The target was a STAS domain-containing protein from Alicyclobacillaceae, possibly a single domain of a longer chain. The binder was a nanobody, numbered here sequentially rather than by an antibody scheme.

Target sequence: MSLSVQVTQASPQSAVVKVEGEVDIFTVDHLLAAIEKCNAKTIVLNCEGLVFIDSTGIGLLLRKMVELKEQGINVTFDSVPEPIDAILDEMGIYEILDELNGR

Starting nanobody: QVQLVESVGGLVQPGDSLRLSCAASGPTFLIRNMAWFRQVPGKEREFVSHIKWSGRTNYADSVEGRFTISRDSAKRTVYLQMNTLAPEDTAAYYCAASWSYTKPYYPLDGYDSWGQGTLVTVSS

Folding the sequences together gives this model.
Amino acid sequence: MSLSVQVTQASPQSAVVKVEGEVDIFTVDHLLAAIEKCNAKTIVLNCEGLVFIDSTGIGLLLRKMVELKEQGINVTFDSVPEPIDAILDEMGIYEILDELNGR
Amino acid sequence: QVQLVESVGGLVQPGDSLRLSCAASGPTFLIRNMAWFRQVPGKEREFVSHIKWSGRTNYADSVEGRFTISRDSAKRTVYLQMNTLAPEDTAAYYCAASWSYTKPYYPLDGYDSWGQGTLVTVSS
């Protein structure tokens, strides 16, 4: 039940948020706060270190992503480990992401 | 814009191996999938192989067991190892990338960016 978040400015318009550990109701606010502090139009969530995410964590994250999209800020997932990828796929999250991106 | 550049192909003998690479540049964080297609002049471009950014792969029946797709996700580069090449593998090979999480991997219209193609000739 721990989460580590590291923000790196990749370019003037892009930031990378590296996520390590677990995203759930107890930790997700830490991730959301880091995303909100990014001063960028594109935010890439580097999920290489993500070992767990539950429906509450992803639900709150998705709500934030919709909110930011309305402000012209795009948040995307990158480097999602296969176990997490399978969970997100099964939950229908990728269909939601494609719709959010206008695909 | 995402740009894709294939390595130089070549002329080889039946039974030879050849490795193609495709390097992506630009806003590569958009890439969710990469694939290889091929086209014999006068025919439709056809699916060869596909790799999801999570690592899962798919192959056309005609190349399965002989071709292997792999990636270097840090560099956003994809490779196609082609073994036991036969004259019917002669074609222009195209690298493709998709920004969609959910579109099927085999149709041409599932891909958002394409390389210029590279010719592989297997002598008869």
């Amino acid at each position: 039940m721990s989460l580590s978040v590291q923000v790196t400015q990749a370019s003037p318009q892009s930031a990378v948020v590296k996520v390590e550990g677990e995203v759930d109701i107890f930790t997700v606010d830490h991730l959301l706060a880091a995303i909100e502090k990014c001063n960028a139009k594109t935010i890439v969530l580097n999920c290489e270190g993500l070992v767990f995410i539950d429906s509450t964590g992803i639900g709150l994250l998705l709500r934030k992503m919709v909110e930011l999209k309305e402000q012209g800020i795009n948040v995307t997932f990158d480097s999602v480990p296969e176990p997490i990828d399978a969970i997100l796929d099964e939950m229908g999250i990728y269909e939601i992401l494609d719709e959010l991106n206008g695909r | 814009q995402v740009q894709l550049v294939e390595s130089v192909g070549g002329l080889v003998q039946p039974g030879d191996s050849l490795r193609l690479s495709c390097a992506a540049s630009g806003p590569t964080f958009l890439i969710r999938n990469m694939a290889w297609f091929r086209q014999v002049p006068g025919k439709e471009r056809e699916f060869v192989s596909h790799i999801k950014w999570s690592g899962r792969t798919n192959y056309a029946d005609s190349v399965e067991g002989r071709f292997t797709i792999s990636r270097d996700s840090a560099k956003r580069t994809v490779y196609l190892q082609m073994n036991t090449l036969a004259p019917e593998d002669t074609a222009a090979y195209y690298c493709a990338a998709s920004w969609s999480y959910t579109k099927p991997y085999y149709p041409l219209d599932g891909y958002d960016s394409w390389g210029q193609g590279t010719l592989v000739t297997v002598s008869s």

The site combined strand residues T42, V44 and T76 to D78, the loop around V80, and helical faces bearing E82, D85 and Y94 to D98. At the start, the nanobody's CDR1 rested F29 on the strands, CDR2 paired K52 and R56 with the target's D85 and E82, and CDR3 lay against the helix carrying D98.

All structures and binding effects here came from computation, not experiment. Each round tested one substitution in the baseline, meaning the best design up to that point.

## Round 1: S100N

Predicted affinity fell with S100N in CDR3. The binder's serine had hydrogen-bonded to the target's D98, whereas the asparagine variant could not be placed reliably. Asparagine can also donate hydrogen bonds, so its larger size or different geometry may have been the problem.

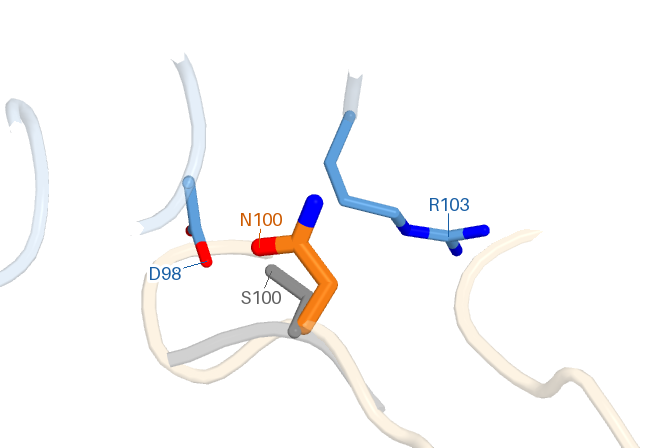
S100N laid onto the earlier pose, with the old side chain gray, the new one orange and target D98 and R103 blue. Throughout, dashed lines are the polar contacts of just the one model drawn; the text follows the consensus of the predictions, so the two can differ.

## Round 2: S100P

S100P made a poorer predicted binder, again without a dependable pose. Proline has no hydroxyl to offer the target's D98, and its ring restricts the backbone, either of which could have unsettled this part of CDR3.

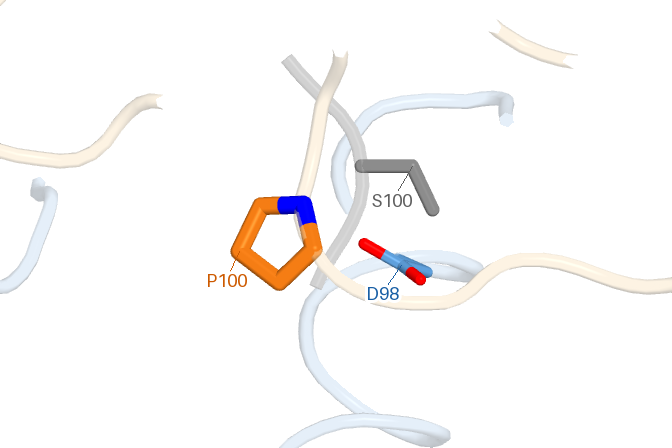
S100P laid onto the earlier pose, with target D98.

## Round 3: D112Y

With D112Y, also in CDR3, the nanobody was predicted to bind worse. The aspartate had no persistent target contact, and the tyrosine variant's docking was uncertain, so the contacts offered no explanation. Losing a negative charge near the target's R103 was one possibility.

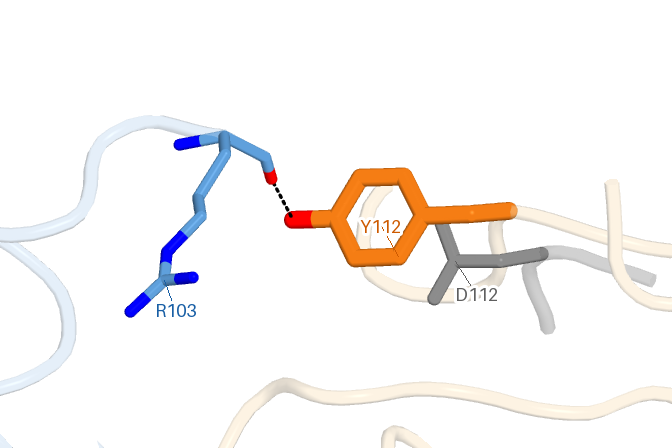
D112Y with target R103.

## Round 4: W53F

W53F in CDR2 raised predicted affinity and became the baseline. Tryptophan had packed against the target's F77, D78 and V80, while phenylalanine kept V80 and met Y94 instead. The binder's W99 also settled against target R103. The smaller ring may have fitted more comfortably between these nonpolar side chains.

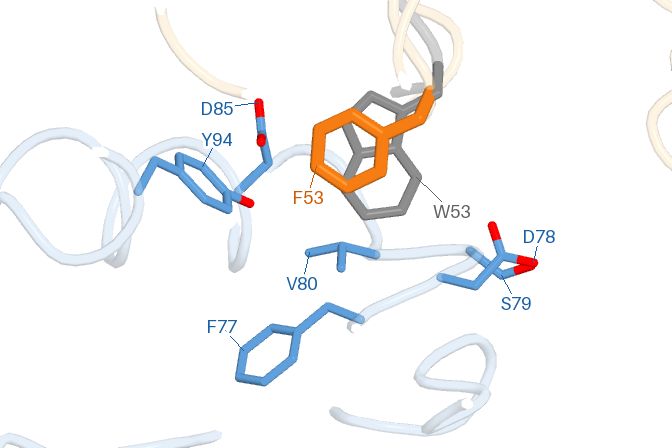
W53F with target F77, D78, V80 and Y94.

## Round 5: Y101I

The CDR3 substitution Y101I was predicted to destabilize the complex. Tyrosine had lain against the target's Y94, L97 and D98, hydrogen-bonding to the F77 backbone and, through its own backbone, to D98. No convincing pose emerged for isoleucine, which is hydrophobic but lacks tyrosine's reach, flat ring and hydroxyl.

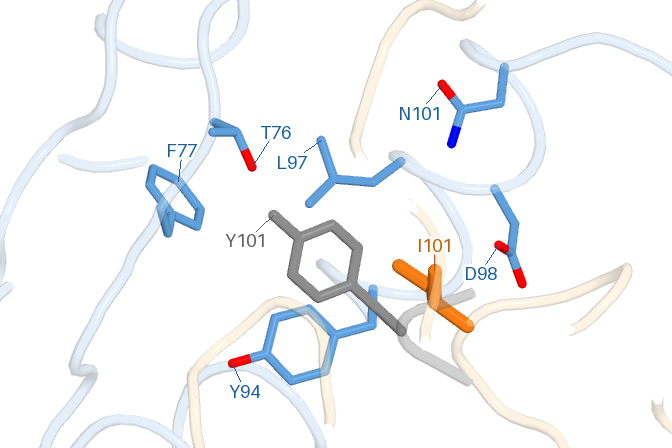
Y101I with target F77, Y94, L97 and D98.

## Round 6: S54R

Predicted affinity dropped sharply with S54R in CDR2. Serine had sat against the target's D85, and the arginine variant had no well-defined placement. A positive charge looks attractive beside an aspartate, but there may have been too little room, and the binder's K52 had paired with D85 from the start.

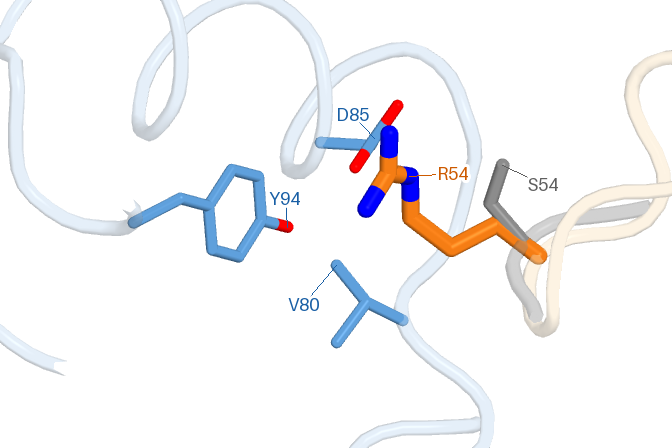
S54R laid onto the earlier pose, with target V80, D85 and Y94.

## Round 7: T102L

T102L in CDR3 was inferior by the score, and its binding mode was unresolved. Threonine had packed against the target's Y94 and E95 while hydrogen-bonding to D98 through both backbone and side chain. Leucine probably suffered from removing the hydroxyl and putting nonpolar bulk beside acidic residues.

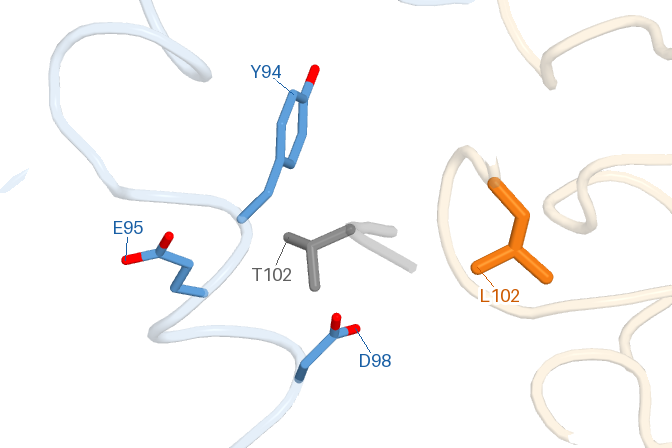
T102L laid onto the earlier pose, with target Y94, E95 and D98.

## Round 8: R32V

R32V in CDR1 gave a much poorer predicted binder, with no trustworthy pose. Arginine had only grazed the target's T76 and F77, so its contacts hardly accounted for so large a loss. A short, nonpolar valine may have been unable to reach or complement the strand's polar groups.

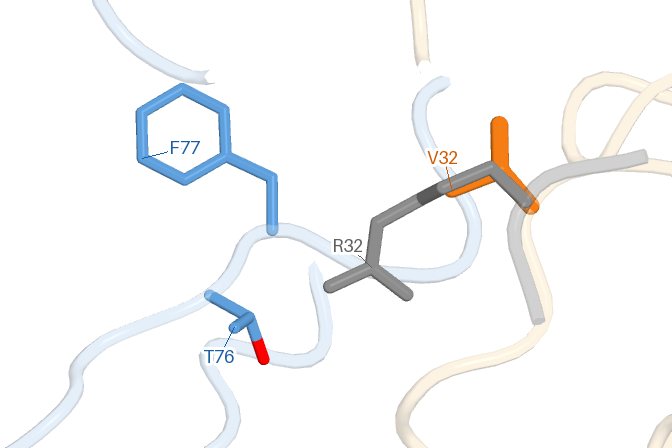
R32V with target T76 and F77.

## Round 9: W99V

W99V in CDR3 left predicted affinity about the same, so the baseline stayed. Valine packed against the target's R103 as tryptophan had, and the binder's S54 gained a hydrogen bond to target E82 without any net benefit. The large ring seemed dispensable.

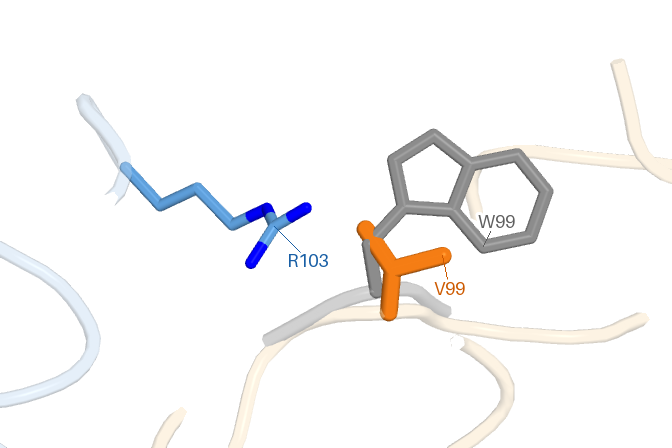
W99V with target R103.

## Round 10: S100N

S100N, now tested with F53 in place, was again predicted to bind worse. Serine's hydrogen bond to the target's D98 gave way to an uncertain pose, suggesting that the preference for serine had survived the change in CDR2.

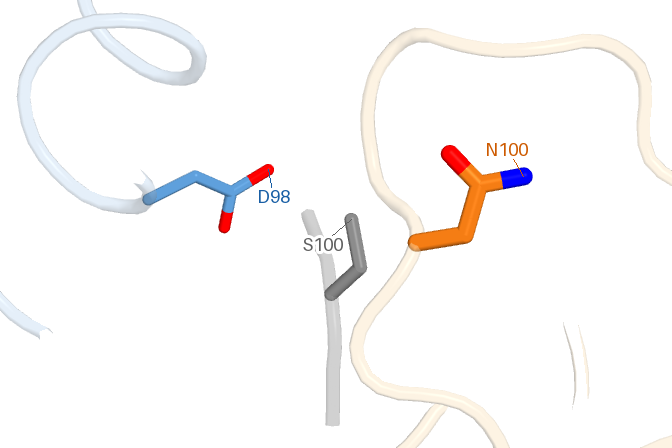
S100N laid onto the earlier pose, with target D98.

## Round 11: W99Y

W99Y was level with the baseline by the score and was not kept. Tyrosine took over tryptophan's packing against the target's R103. Since valine had managed that too, the contact apparently demanded no particular shape.

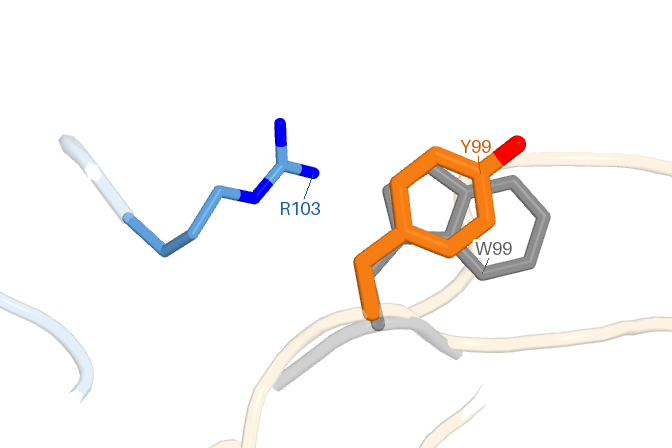
W99Y with target R103.

## Round 12: R32K

R32K was predicted to stabilize the complex and was carried forward alongside F53. Where arginine had merely brushed the target's T76 and F77, lysine hydrogen-bonded to T76 and the F77 backbone. Target T76 also gained packing from the binder's F29 and a hydrogen bond from its Y101.

Lysine kept the length and positive charge that valine lacked, and its compact tip probably fitted the strand better than arginine's broad guanidinium group.

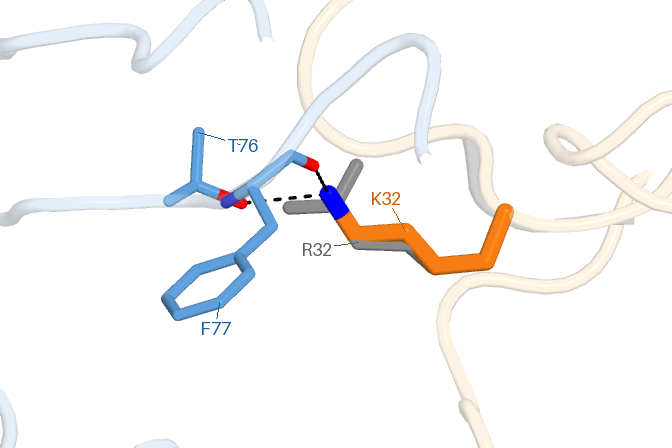
R32K with target T76 and F77.

## Round 13: S54R

On the baseline containing K32, S54R was once more predicted to bind far worse. Serine's close contact with the target's D85 was replaced by no credible pose. Crowding remained a plausible cause, and the nearby acidic residues did not appear to compensate.

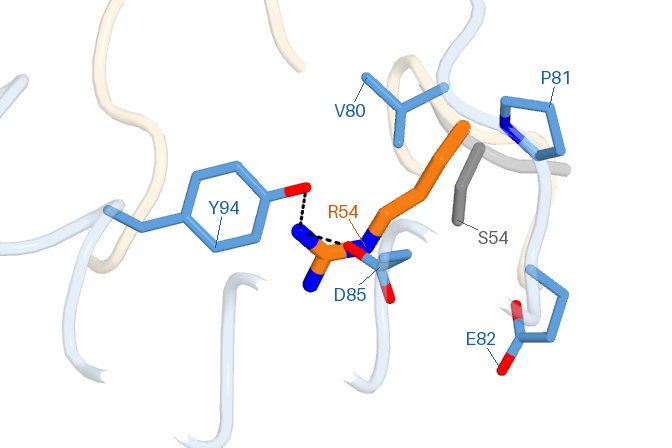
S54R with target V80, E82, D85 and Y94.

## Round 14: T102S

Predicted affinity rose greatly with T102S, which joined F53 and K32 in the baseline. Serine preserved threonine's packing against the target's Y94 and E95 and its hydrogen bonding to D98. The gains appeared elsewhere, as the binder's F53 packed against target D78 and its Y101 against target F77.

Removing a methyl group while keeping the hydroxyl may have let the loops seat more closely. That reading also fitted the loss with the bulkier, nonpolar leucine.

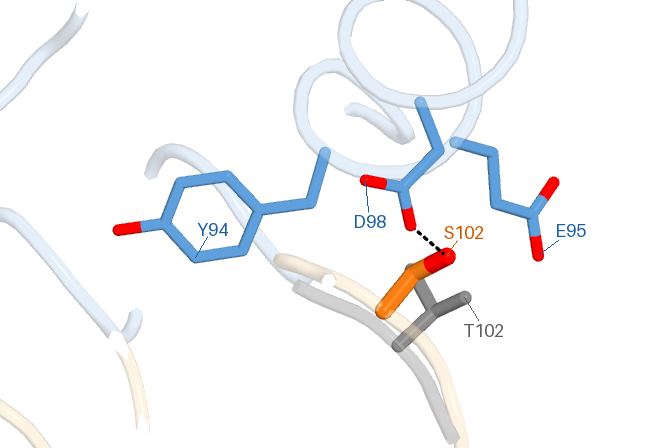
T102S with target Y94, E95 and D98.

## Round 15: R56H

R56H in CDR2 was far inferior by the score. The starting salt bridge to the target's E82 had by now faded to a glancing contact, and histidine's contact was similarly faint. However, the binder's F53 lost its packing on target D78. A shift in CDR2 or weaker attraction to the acidic patch could have contributed, since histidine is mostly uncharged.

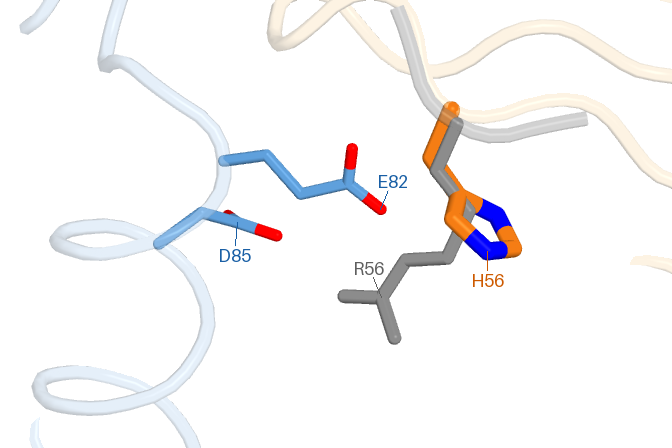
R56H with target E82 and D85.

## Round 16: Y101D

Y101D was predicted to destabilize the complex severely, and no reliable pose was found. Tyrosine had been packing against the target's F77, Y94, L97 and D98 and hydrogen-bonding to T76, the F77 backbone and D98. Aspartate likely left that largely hydrophobic space unfilled while bringing a negative charge close to D98.

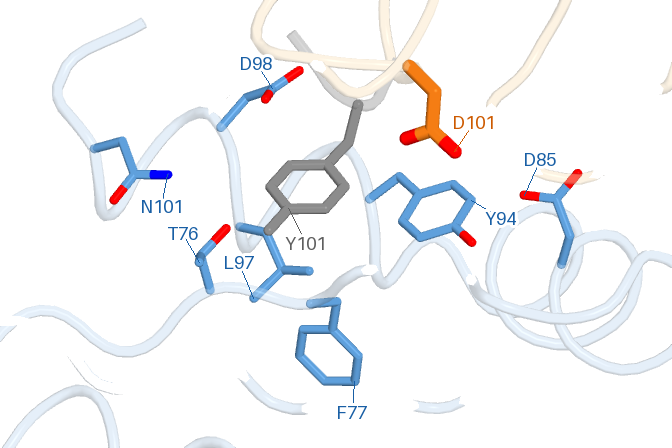
Y101D laid onto the earlier pose, with target T76, F77, Y94, L97 and D98.

## Round 17: Y101I

Y101I, retried on this baseline, made a far poorer predicted binder and again could not be docked with confidence. The penalty exceeded that in round 5, perhaps because tyrosine now also hydrogen-bonded to the target's T76 and packed against F77, leaving more to lose.

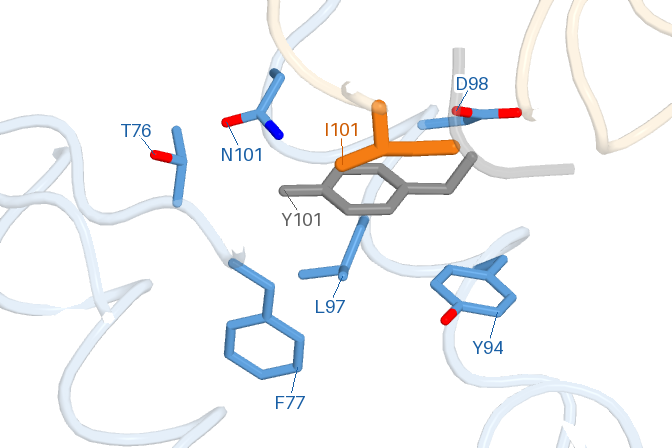
Y101I with target T76, F77, Y94, L97 and D98.

## Round 18: W99R

Predicted affinity was essentially unchanged by W99R, and tryptophan stayed. It had been only lightly touching the target's D98 and R103, and arginine skimmed D98 alone. A salt bridge between the binder's D112 and target R103 disappeared at no evident net cost, suggesting that this edge of the interface was forgiving.

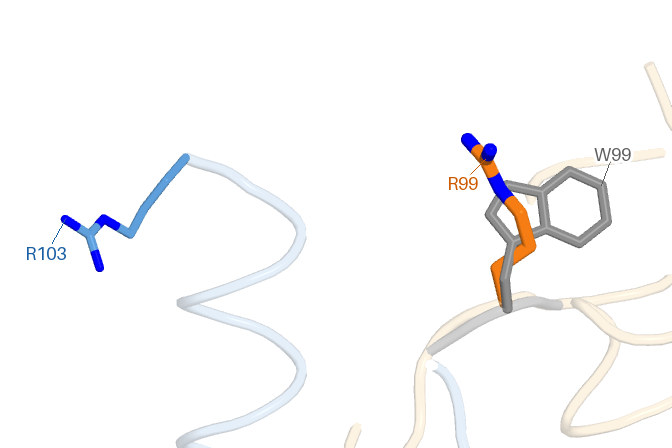
W99R with target R103.

## Round 19: Y101L

Y101L lowered predicted affinity. Leucine kept the packing against the target's Y94 and L97 and its own backbone hydrogen bond to D98. It lost the hydrogen bonds to T76 and the F77 backbone, along with packing on F77 and D98. It seemed to cover the helix better than isoleucine or aspartate, but could not bridge to the strand as tyrosine did.

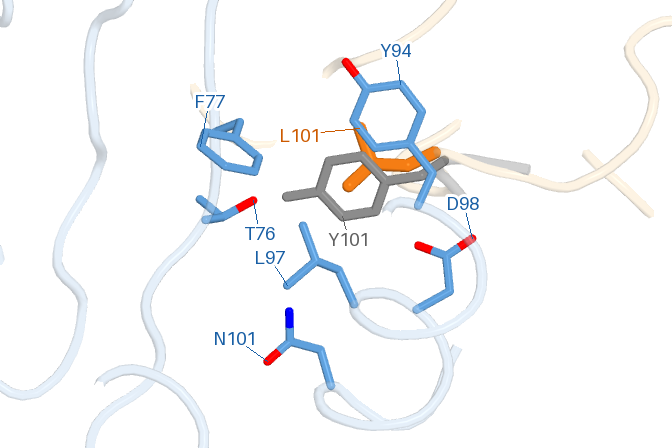
Y101L with target T76, F77, Y94, L97 and D98.

## What this target wants

The best design overall carried R32K, W53F and T102S. It was predicted to bind far better than the starting nanobody, with a confidently modelled interface.

Final nanobody: QVQLVESVGGLVQPGDSLRLSCAASGPTFLIKNMAWFRQVPGKEREFVSHIKFSGRTNYADSVEGRFTISRDSAKRTVYLQMNTLAPEDTAAYYCAASWSYSKPYYPLDGYDSWGQGTLVTVSS

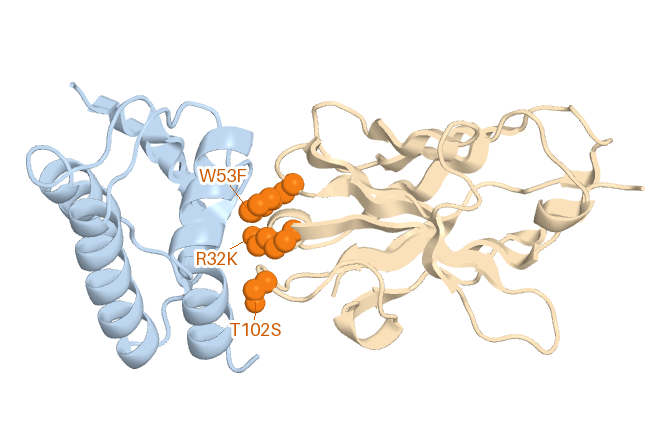
The whole final complex, with the target pale blue, the binder pale orange and the side chains that differ from the start as orange spheres.

The predictions favored an interface centered on binder Y101, whose ring spanned the target's F77, Y94 and L97 while its hydroxyl reached the strand. On either side they favored small hydroxyl-bearing residues, S100 and S102, hydrogen-bonding to target D98. Lysine was preferred at binder position 32 for bonding to target T76 and the F77 backbone, and phenylalanine at 53 for packing against target F77, D78 and V80. Binder S54 suited the space by target E82 and D85. The binder's F29, on target T42 and V44, and its K52, salt-bridged to D85, also contributed contacts but were never varied.

The changes to avoid, by these predictions, were aliphatic or acidic replacements for binder Y101, extra bulk at 54, 100 or 102, and proline at 100. Valine at 32, histidine at 56 and tyrosine at 112 were also disfavored, although the original residues had few target contacts when tested. Position 99 accepted varied chemistry without benefit. The predicted gains all came from slightly smaller side chains that kept the original chemical character.